The target is a bacterial protein of the GDSL-type esterase/lipase family. The site is a mostly helical surface that mixes nonpolar and charged side chains, and the binder is a nanobody.

Target sequence: MIVLQGINDMIHDPRTKDPALFAAGYREFVARLHAKGIKVIGATITPIKGWSGYDEQLETTRQGINEFVRTSGVFDAVVDFDKAIQDPADPLKIKPEFDAGDHLHPSDAGNAALAAAVDLGTL

Starting binder: QVQLQESGGGLVQAGGSLRLSCAASGSIKKAIFITWYRQAPGKQREWVATMFRGGGKVYASSVEGRFTLSRDNAKNTVYLQMNSLKPEDTAVYYCNLEARRKDYWGQGTQVTVSS

A model of the two together, with the target as the first chain:
Amino acid sequence: MIVLQGINDMIHDPRTKDPALFAAGYREFVARLHAKGIKVIGATITPIKGWSGYDEQLETTRQGINEFVRTSGVFDAVVDFDKAIQDPADPLKIKPEFDAGDHLHPSDAGNAALAAAVDLGTL
Amino acid sequence: QVQLQESGGGLVQAGGSLRLSCAASGSIKKAIFITWYRQAPGKQREWVATMFRGGGKVYASSVEGRFTLSRDNAKNTVYLQMNSLKPEDTAVYYCNLEARRKDYWGQGTQVTVSS
């Protein structure tokens, strides 16, 4: 069982920002793991507002990819990492205690919250 | 099986406008992504713009501010309004519809922008 989150692909390839490449990549990756008998949990991409590389189009892409993760049926199960660590006062941001300080990476507490979300969602 | 047909291409002077249509043979309401690409002779296919099911729209930097996506679910058609056209926009334009299990391609429509 593997948890798949696409945040690194989204932030390391900002020039293309072609959302269909994420869908194709997810389908290919899931197909490869299924051929090996491995189940895949799709995770939503966590909040990024305030990150130094943030822009509104990147946020729109994140929302579109998260809609794909939540609704596509590509994955064996879905875990909502976005919801697990978002700030209730501003859901586009990581909650301050879960933020490593750059509005992108989870703190130790943030990673514990993500792990807890996996444990509850997969069972 | 969904079939896609692009239309609305043609010859236009620089600074002009065109509206491309992508008509689907079935419902587009459940399409997760609807994407326009373009390909000029001798070049790789280039991403132009994507519309998400929730209504979000993203554009390549080369067309942002000049091109606008819209859709008409009742007609199963997506539109690309292209304003302030430049010779560099000359290409065959293709639409792609990403559905739950596979994607579908149209045959393309030629856009030629003369200087």
């Amino acid at each position: 069982m593997i948890v798949l989150q696409g945040i690194n692909d989204m932030i390391h390839d900002p020039r293309t920002k072609d959302p269909a490449l994420f869908a194709a990549g997810y389908r290919e990756f899931v197909a490869r793991l299924h051929a090996k008998g491995i189940k895949v949990i799709g995770a939503t991409i966590t909040p990024i507002k305030g990150w130094s590389g943030y822009d509104e189009q990147l946020e729109t892409t994140r929302q579109g990819i998260n809609e794909f993760v939540r609704t596509s049926g590509v994955f064996d199960a879905v875990v909502d990492f976005d919801k697990a660590i978002q700030d209730p006062a501003d859901p586009l941001k990581i909650k301050p205690e879960f933020d490593a300080g750059d509005h992108l990476h989870p703190s130790d507490a943030g990673n514990a919250a993500l792990a807890a979300a996996v444990d509850l969602g997969t069972l | 099986q969904v079939q896609l047909q692009e239309s609305g291409g043609g010859l236009v002077q620089a600074g002009g406008s065109l509206r491309l249509s992508c008509a689907a043979s079935g419902s587009i309401k459940k399409a997760i992504f609807i994407t326009w690409y373009r390909q000029a002779p001798g070049k790789q296919r280039e991403w132009v713009a994507t519309m998400f099911r929730g209504g979000g729209k993203v554009y390549a930097s080369s067309v942002e501010g000049r091109f606008t996506l819209s859709r008409d679910n009742a007609k199963n058609t997506v539109y690309l309004q292209m304003n302030s056209l430049k010779p560099e926009d000359t290409a065959v334009y293709y639409c792609n519809l990403e559905a739950r299990r596979k994607d579908y391609w149209g045959q393309g429509t030629q856009v030629t922008v003369s200087s």

Residues are numbered sequentially along each chain, not by an antibody scheme, and every swap is in the binder. All structures and outcomes here are computed predictions, and none has been checked by experiment.

## Design 1

Binder Phe52 rests on target Pro19, Thr60, Thr61 and Gly64, Gly56 grazes Thr60, and Tyr59's backbone hydrogen-bonds to Gln57. What do F52R, G56L and Y59D do?

Prediction: Computed binding goes down sharply, and the starting binder remains the current lead. No reliable pose emerges, perhaps because a charge at 52 suits the packed surface poorly.

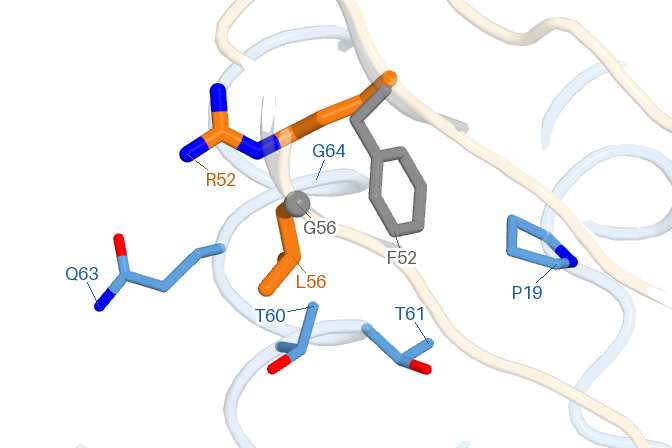
F52R and G56L overlaid on the earlier pose near target Pro19 and Thr60, with old side chains gray, new ones orange and target residues blue. Throughout, dashed lines are the polar contacts of just the one model drawn; the text counts only contacts that most of the models share.

## Design 2

Binder Arg53 and Glu98 form salt bridges with target Glu67 and Arg27, while Phe52 covers Pro19 and Gly64. What about F52I, R53Y and E98L?

Prediction: This design ranks better and becomes the current lead. Ile52 contacts target Thr60, Gln63 and Gly64, Tyr53 lies against Glu67, and Leu98 meets Phe68. Binder Asp103 now pairs with target Arg27, which together with the new packing may offset the lost bridges.

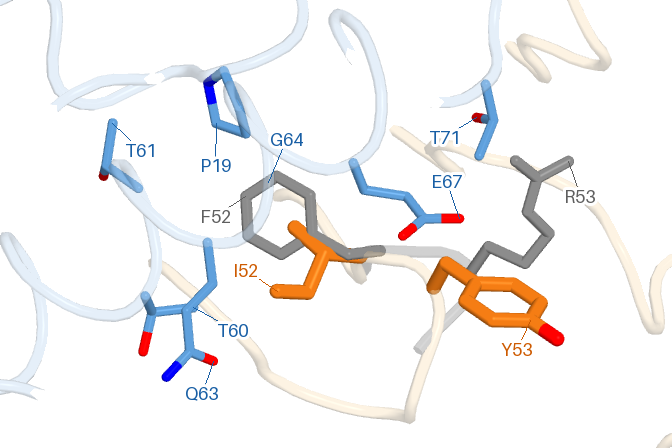
F52I and R53Y beside target Thr60, Gly64 and Glu67.

## Design 3

Binder Gly54 has no stable partner, and Val58 touches target Pro19 and Gln57. How do G54N and V58T fare?

Prediction: Predicted binding is improved, and both swaps are kept. Asn54 hydrogen-bonds to target Gln63 and Thr58 to Gln57, suggesting that small polar groups suit these glutamines.

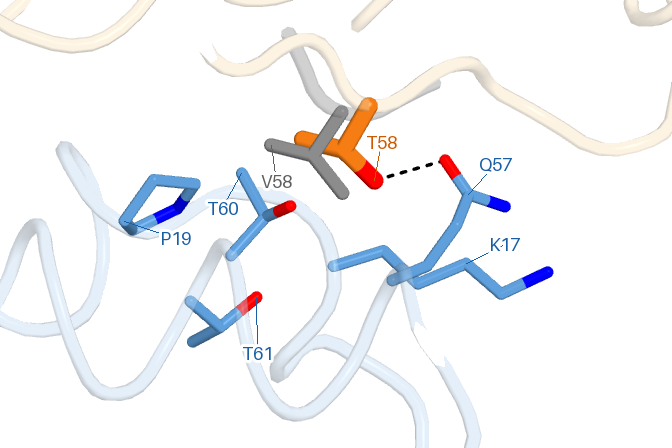
V58T beside target Pro19, Gln57 and Thr60.

## Design 4

Binder Gly56 skims target Thr60, Tyr59's backbone bonds to Gln57, and Arg101 hydrogen-bonds to Arg27 and Gly73. What follows from G56R, Y59I and R101I?

Prediction: The result is superior by the score and becomes the current lead. Arg56 forms a salt bridge with target Glu56 and hydrogen-bonds to its backbone and to Thr60. The isoleucines retain the backbone bonds to target Gln57 and Arg27. Arginine's reach and charge plausibly help, though no swap is isolated.

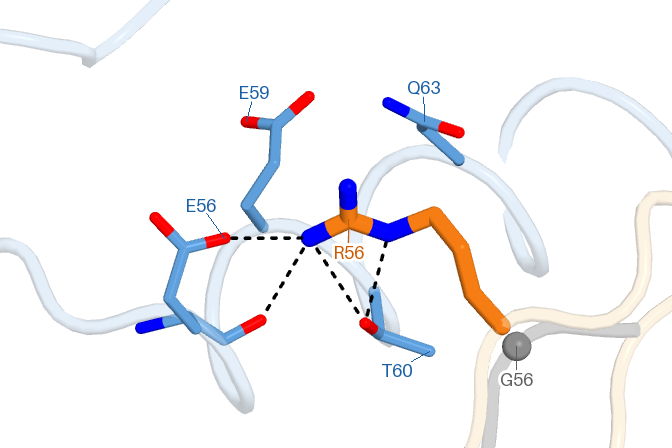
G56R beside target Glu56 and Thr60.

## Design 5

Binder Tyr53 leans on target Glu67, Asn54 bonds to Gln63, and Asp103 now only brushes Ala20. What do Y53F, N54D and D103S change?

Prediction: The design ranks worse, so design 4 stays the current lead. Phe53 still meets target Glu67, but the Gln63 bond and Glu56 salt bridge disappear. Aspartate may be unwelcome beside this acidic helix.

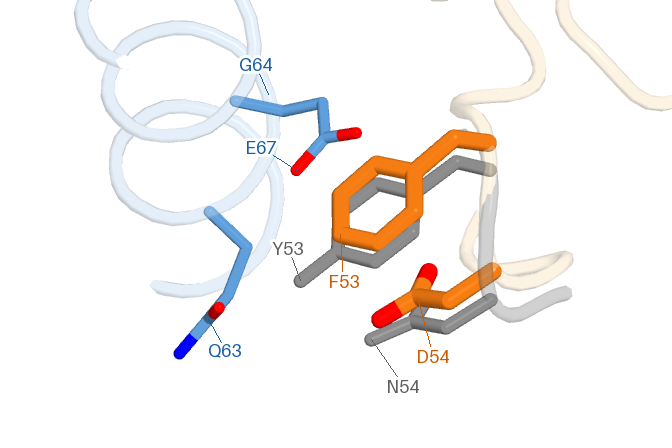
Y53F and N54D near target Gln63 and Glu67.

## Design 6

Binder Phe33 sits against target Pro19, Phe22 and Gly64, Tyr53 against Glu67, and Arg56 against Glu56 and Thr60. What happens with F33V, Y53H and R56N?

Prediction: Predicted binding is greatly reduced. The binder cannot be placed with confidence, possibly because three contacting side chains shrink together.

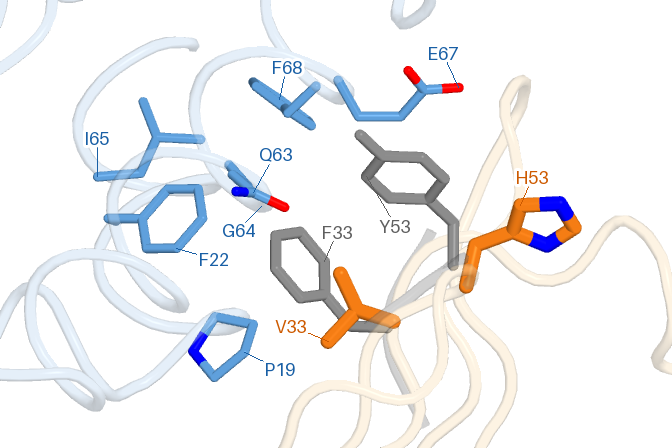
F33V and Y53H overlaid on the earlier pose near target Pro19, Phe22 and Glu67.

## Design 7

Binder Ile52 contacts target Thr60, Gln63 and Gly64, Tyr53 meets Glu67, and Lys57 grazes Gln57 and Thr60. How do I52Y, Y53K and K57T compare?

Prediction: Computed binding goes down. Lys53 gains a salt bridge to target Glu67, while Tyr52 trades Gln63 for Pro19. The larger ring may displace binder Phe33, which loses target Phe22.

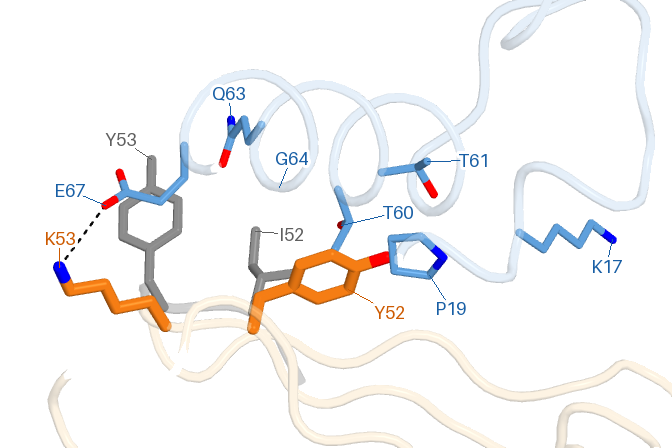
I52Y and Y53K near target Pro19, Thr60 and Glu67.

## Design 8

Binder Phe33 reaches target Phe22, Arg56 pairs with Glu56, and Ile101's backbone bonds to Arg27. What comes of F33W, R56N and I101V?

Prediction: This combination is inferior by the score. Trp33 spreads onto target Ala20, Ala23 and Phe68 but leaves Phe22, Asn56 bonds to Gln63 instead of Glu56, and Val101 loses the Arg27 bond. Broader packing apparently cannot cover these losses.

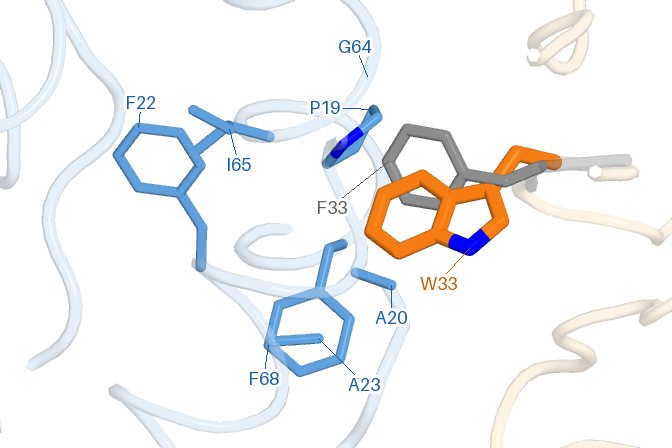
F33W among target Pro19, Phe22, Ala23 and Phe68.

## Design 9

Binder Thr50 touches target Pro19, and Tyr53 lies along Glu67. What about T50I and Y53S?

Prediction: The pair ranks worse. Ile50 adds no new partner, Ser53 hardly reaches target Glu67, and binder Leu98 leaves target Phe68. Losing tyrosine's broad face is one possible cause.

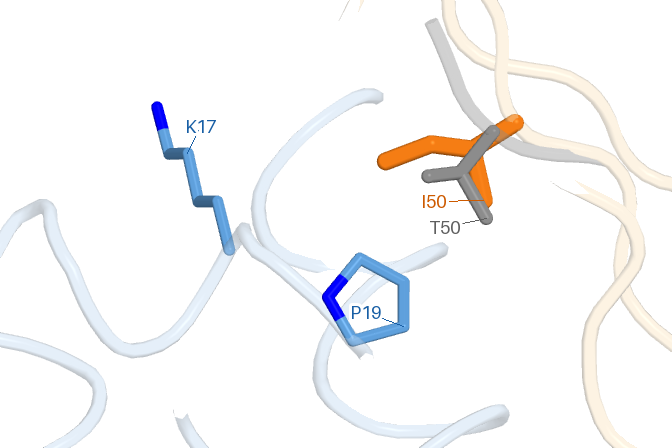
T50I beside target Lys17 and Pro19.

## Design 10

Binder rings Phe33 and Tyr53 meet target Phe22 and Glu67, respectively. What do F33I and Y53K bring?

Prediction: Computed binding goes down steeply. Ile33 misses target Phe22, and binder Ile59 loses its bond to target Gln57. Lys53 bridges to target Glu67, but charge pairing seems a poor exchange for the two rings.

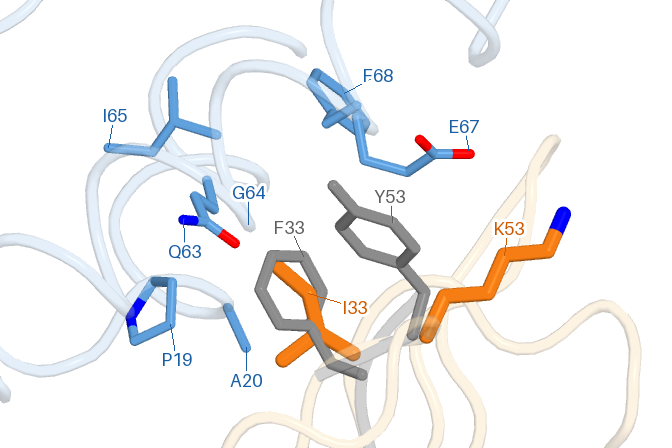
F33I and Y53K near target Pro19, Gly64 and Glu67.

## Design 11

Binder Ile52 and Arg56 share target Thr60, with Arg56 also holding Glu56. How do I52Y and R56G fare?

Prediction: Predicted binding is reduced. Tyr52 adds a hydrogen bond to target Thr61, but Gly56 cannot reach Glu56. As in design 7, binder Phe33 loses target Phe22, so either swap could contribute.

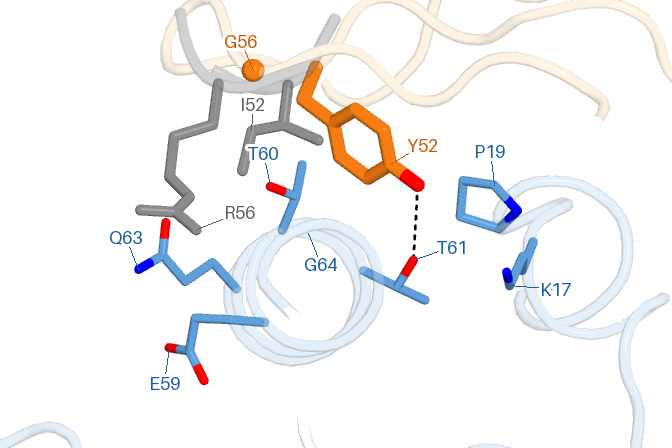
I52Y and R56G near target Pro19, Thr60 and Thr61.

## Design 12

Binder Phe33 contacts target Pro19, Phe22 and Gly64, and Tyr53 contacts Glu67. What is the effect of F33M and Y53F?

Prediction: By the score, the design is inferior. Phe53 keeps target Glu67, while Met33 exchanges Phe22 for Ala20. A flexible chain may fit less snugly than a ring, though the missing hydroxyl at 53 could also matter.

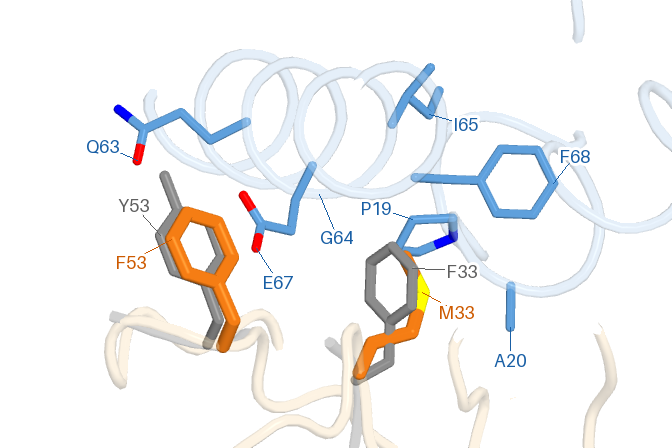
F33M and Y53F near target Pro19, Ala20 and Glu67.

## Design 13

Binder Arg56 bonds to target Glu56 and Thr60, and Ile59's backbone to Gln57. Where do R56N and I59T rank?

Prediction: They rank far worse. Asn56 bonds to target Gln63 and Thr59 adds a bond to Gln57, but the links to Glu56 vanish. Neutral hydrogen bonds may not replace that charge pair.

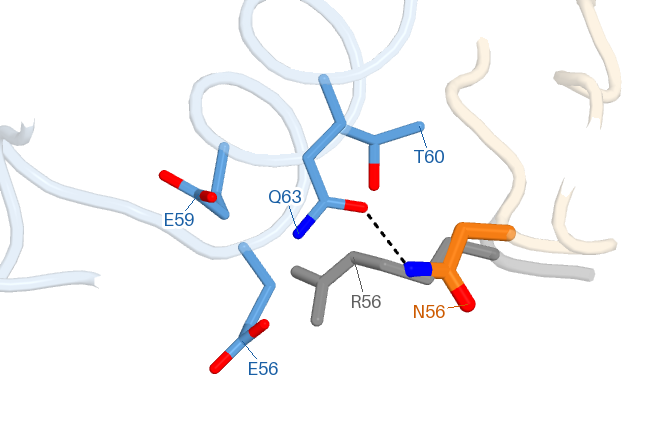
R56N beside target Glu56, Thr60 and Gln63.

## Design 14

Binder Ile52, Tyr53 and Arg56 line one target helix, touching Gln63, Glu67 and Glu56, respectively. What follows from I52L, Y53F and R56Q?

Prediction: Predicted binding is much reduced. Phe53 stays on target Glu67, but Leu52 loses Gln63 and Gln56 only skims the helix. The loop probably loses both fit and electrostatic attraction.

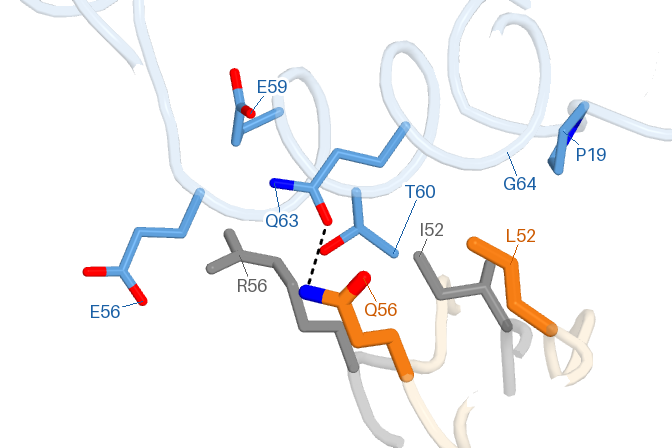
I52L and R56Q near target Glu56, Thr60 and Gln63.

## Design 15

Binder Phe33 touches target Phe22, Tyr53 touches Glu67, and Arg100 rests on Thr71. What about F33L, Y53S and R100I?

Prediction: This design is far inferior by the score. Leu33 misses target Phe22, Ser53 hydrogen-bonds to Glu67, and Ile100 shifts to Ser72. As in design 10, removing both rings may cost more than a polar contact returns.

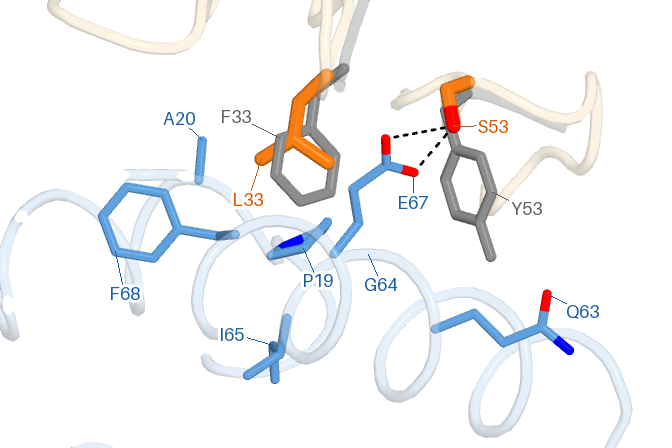
F33L and Y53S near target Pro19, Gly64 and Glu67.

## Design 16

Binder Asn54 bonds to target Gln63, Leu98 meets Phe68, and Lys102 brushes Arg27. What do N54D, L98F and K102G do?

Prediction: Computed binding goes down. Phe98 additionally covers target Ala20, Ala23, Ala24 and Arg27, yet the Gln63 bond and Glu56 salt bridge are lost. Design 5 shares those losses, which casts suspicion on N54D.

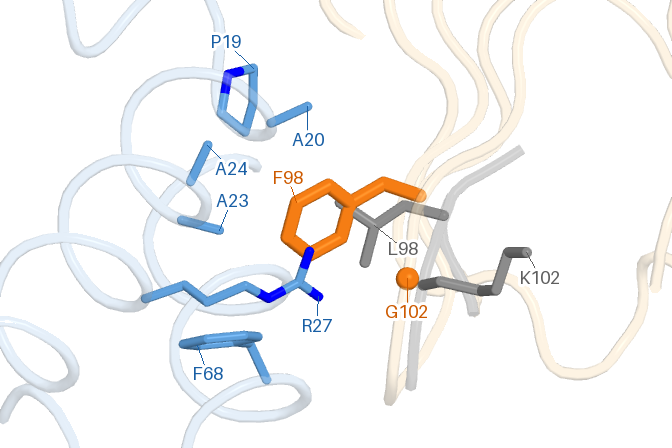
L98F and K102G near target Ala23, Arg27 and Phe68.

## Design 17

Binder Phe33 lies on target Pro19, Thr35 grazes it, and Ile59's backbone bonds to Gln57. How do F33Y, T35K and I59V compare?

Prediction: The design ranks much worse. With no dependable pose, contacts cannot explain why, though a hydroxyl and a long charged chain might crowd target Pro19.

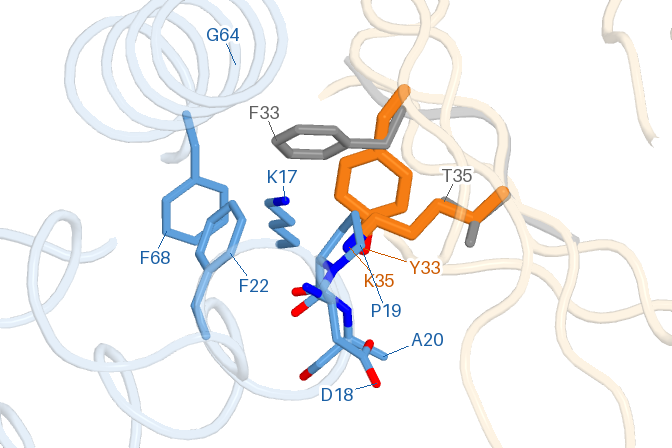
F33Y and T35K overlaid on the earlier pose near target Asp18, Pro19 and Phe22.

## Design 18

Binder Arg56 pairs with target Glu56, Leu98 contacts Phe68, and Asp103 skims Ala20. What happens with R56Q, L98E and D103W?

Prediction: Predicted binding is strongly reduced. Glu98 regains its salt bridge to target Arg27, while Gln56 keeps only packing against Thr60. Losing target Glu56 and putting a charge beside Phe68 may both hurt.

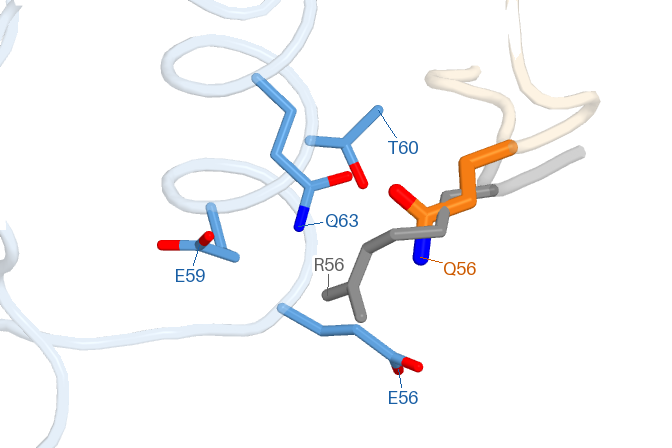
R56Q beside target Glu56 and Thr60.

## Design 19

Binder Phe33, Leu98 and Arg100 touch target Phe22, Phe68 and Thr71, respectively. What comes of F33E, L98M and R100G?

Prediction: Computed binding goes down a long way, and the pose is uncertain. Burying glutamate against nonpolar residues is a plausible penalty.

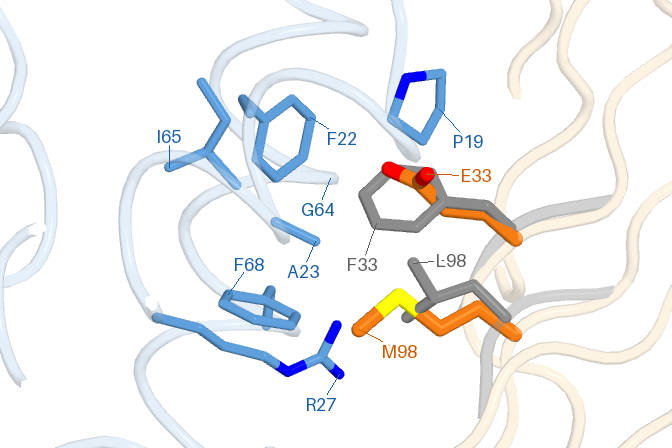
F33E and L98M overlaid on the earlier pose near target Pro19, Phe22 and Phe68.

## Which design leads overall?

Design 4 does, ranking far better than the start with a confidently predicted interface. It carries F52I, R53Y, G54N, G56R, V58T, Y59I, E98L and R101I.

Final binder: QVQLQESGGGLVQAGGSLRLSCAASGSIKKAIFITWYRQAPGKQREWVATMIYNGRKTIASSVEGRFTLSRDNAKNTVYLQMNSLKPEDTAVYYCNLLARIKDYWGQGTQVTVSS

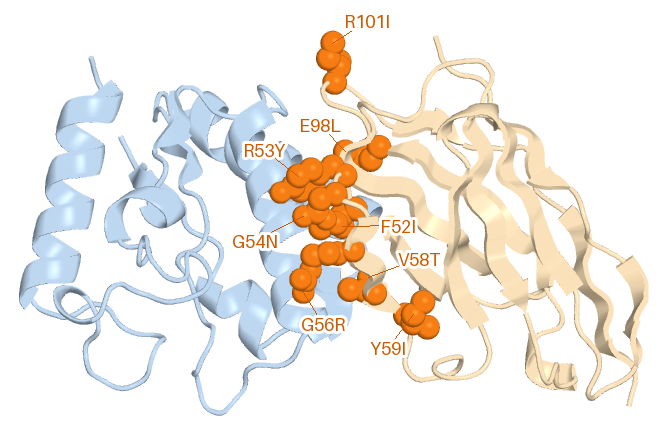
The final complex, with the target pale blue, the binder pale orange and side chains changed from the start as orange spheres.

## What does this target want?

Because swaps come in groups, each preference is an inference. Along the target helix from Glu56 to Glu67, the predictions favor a CDR2 loop with branched Ile52, aromatic Tyr53, neutral polar Asn54, long positive Arg56 and small Thr58. They also favor binder Phe33 against target Pro19, Phe22 and Gly64, and nonpolar Leu98 against Phe68. Binder Tyr37 and Trp47, never varied, contact target Asp18, while binder positions 59 and 101 bond through their backbones.

The predictions disfavor designs that replace Phe33 or Tyr53, shorten Arg56, enlarge Ile52 or put an acid at 54. An extra salt bridge or wider packing is not expected to pay when it disturbs these contacts.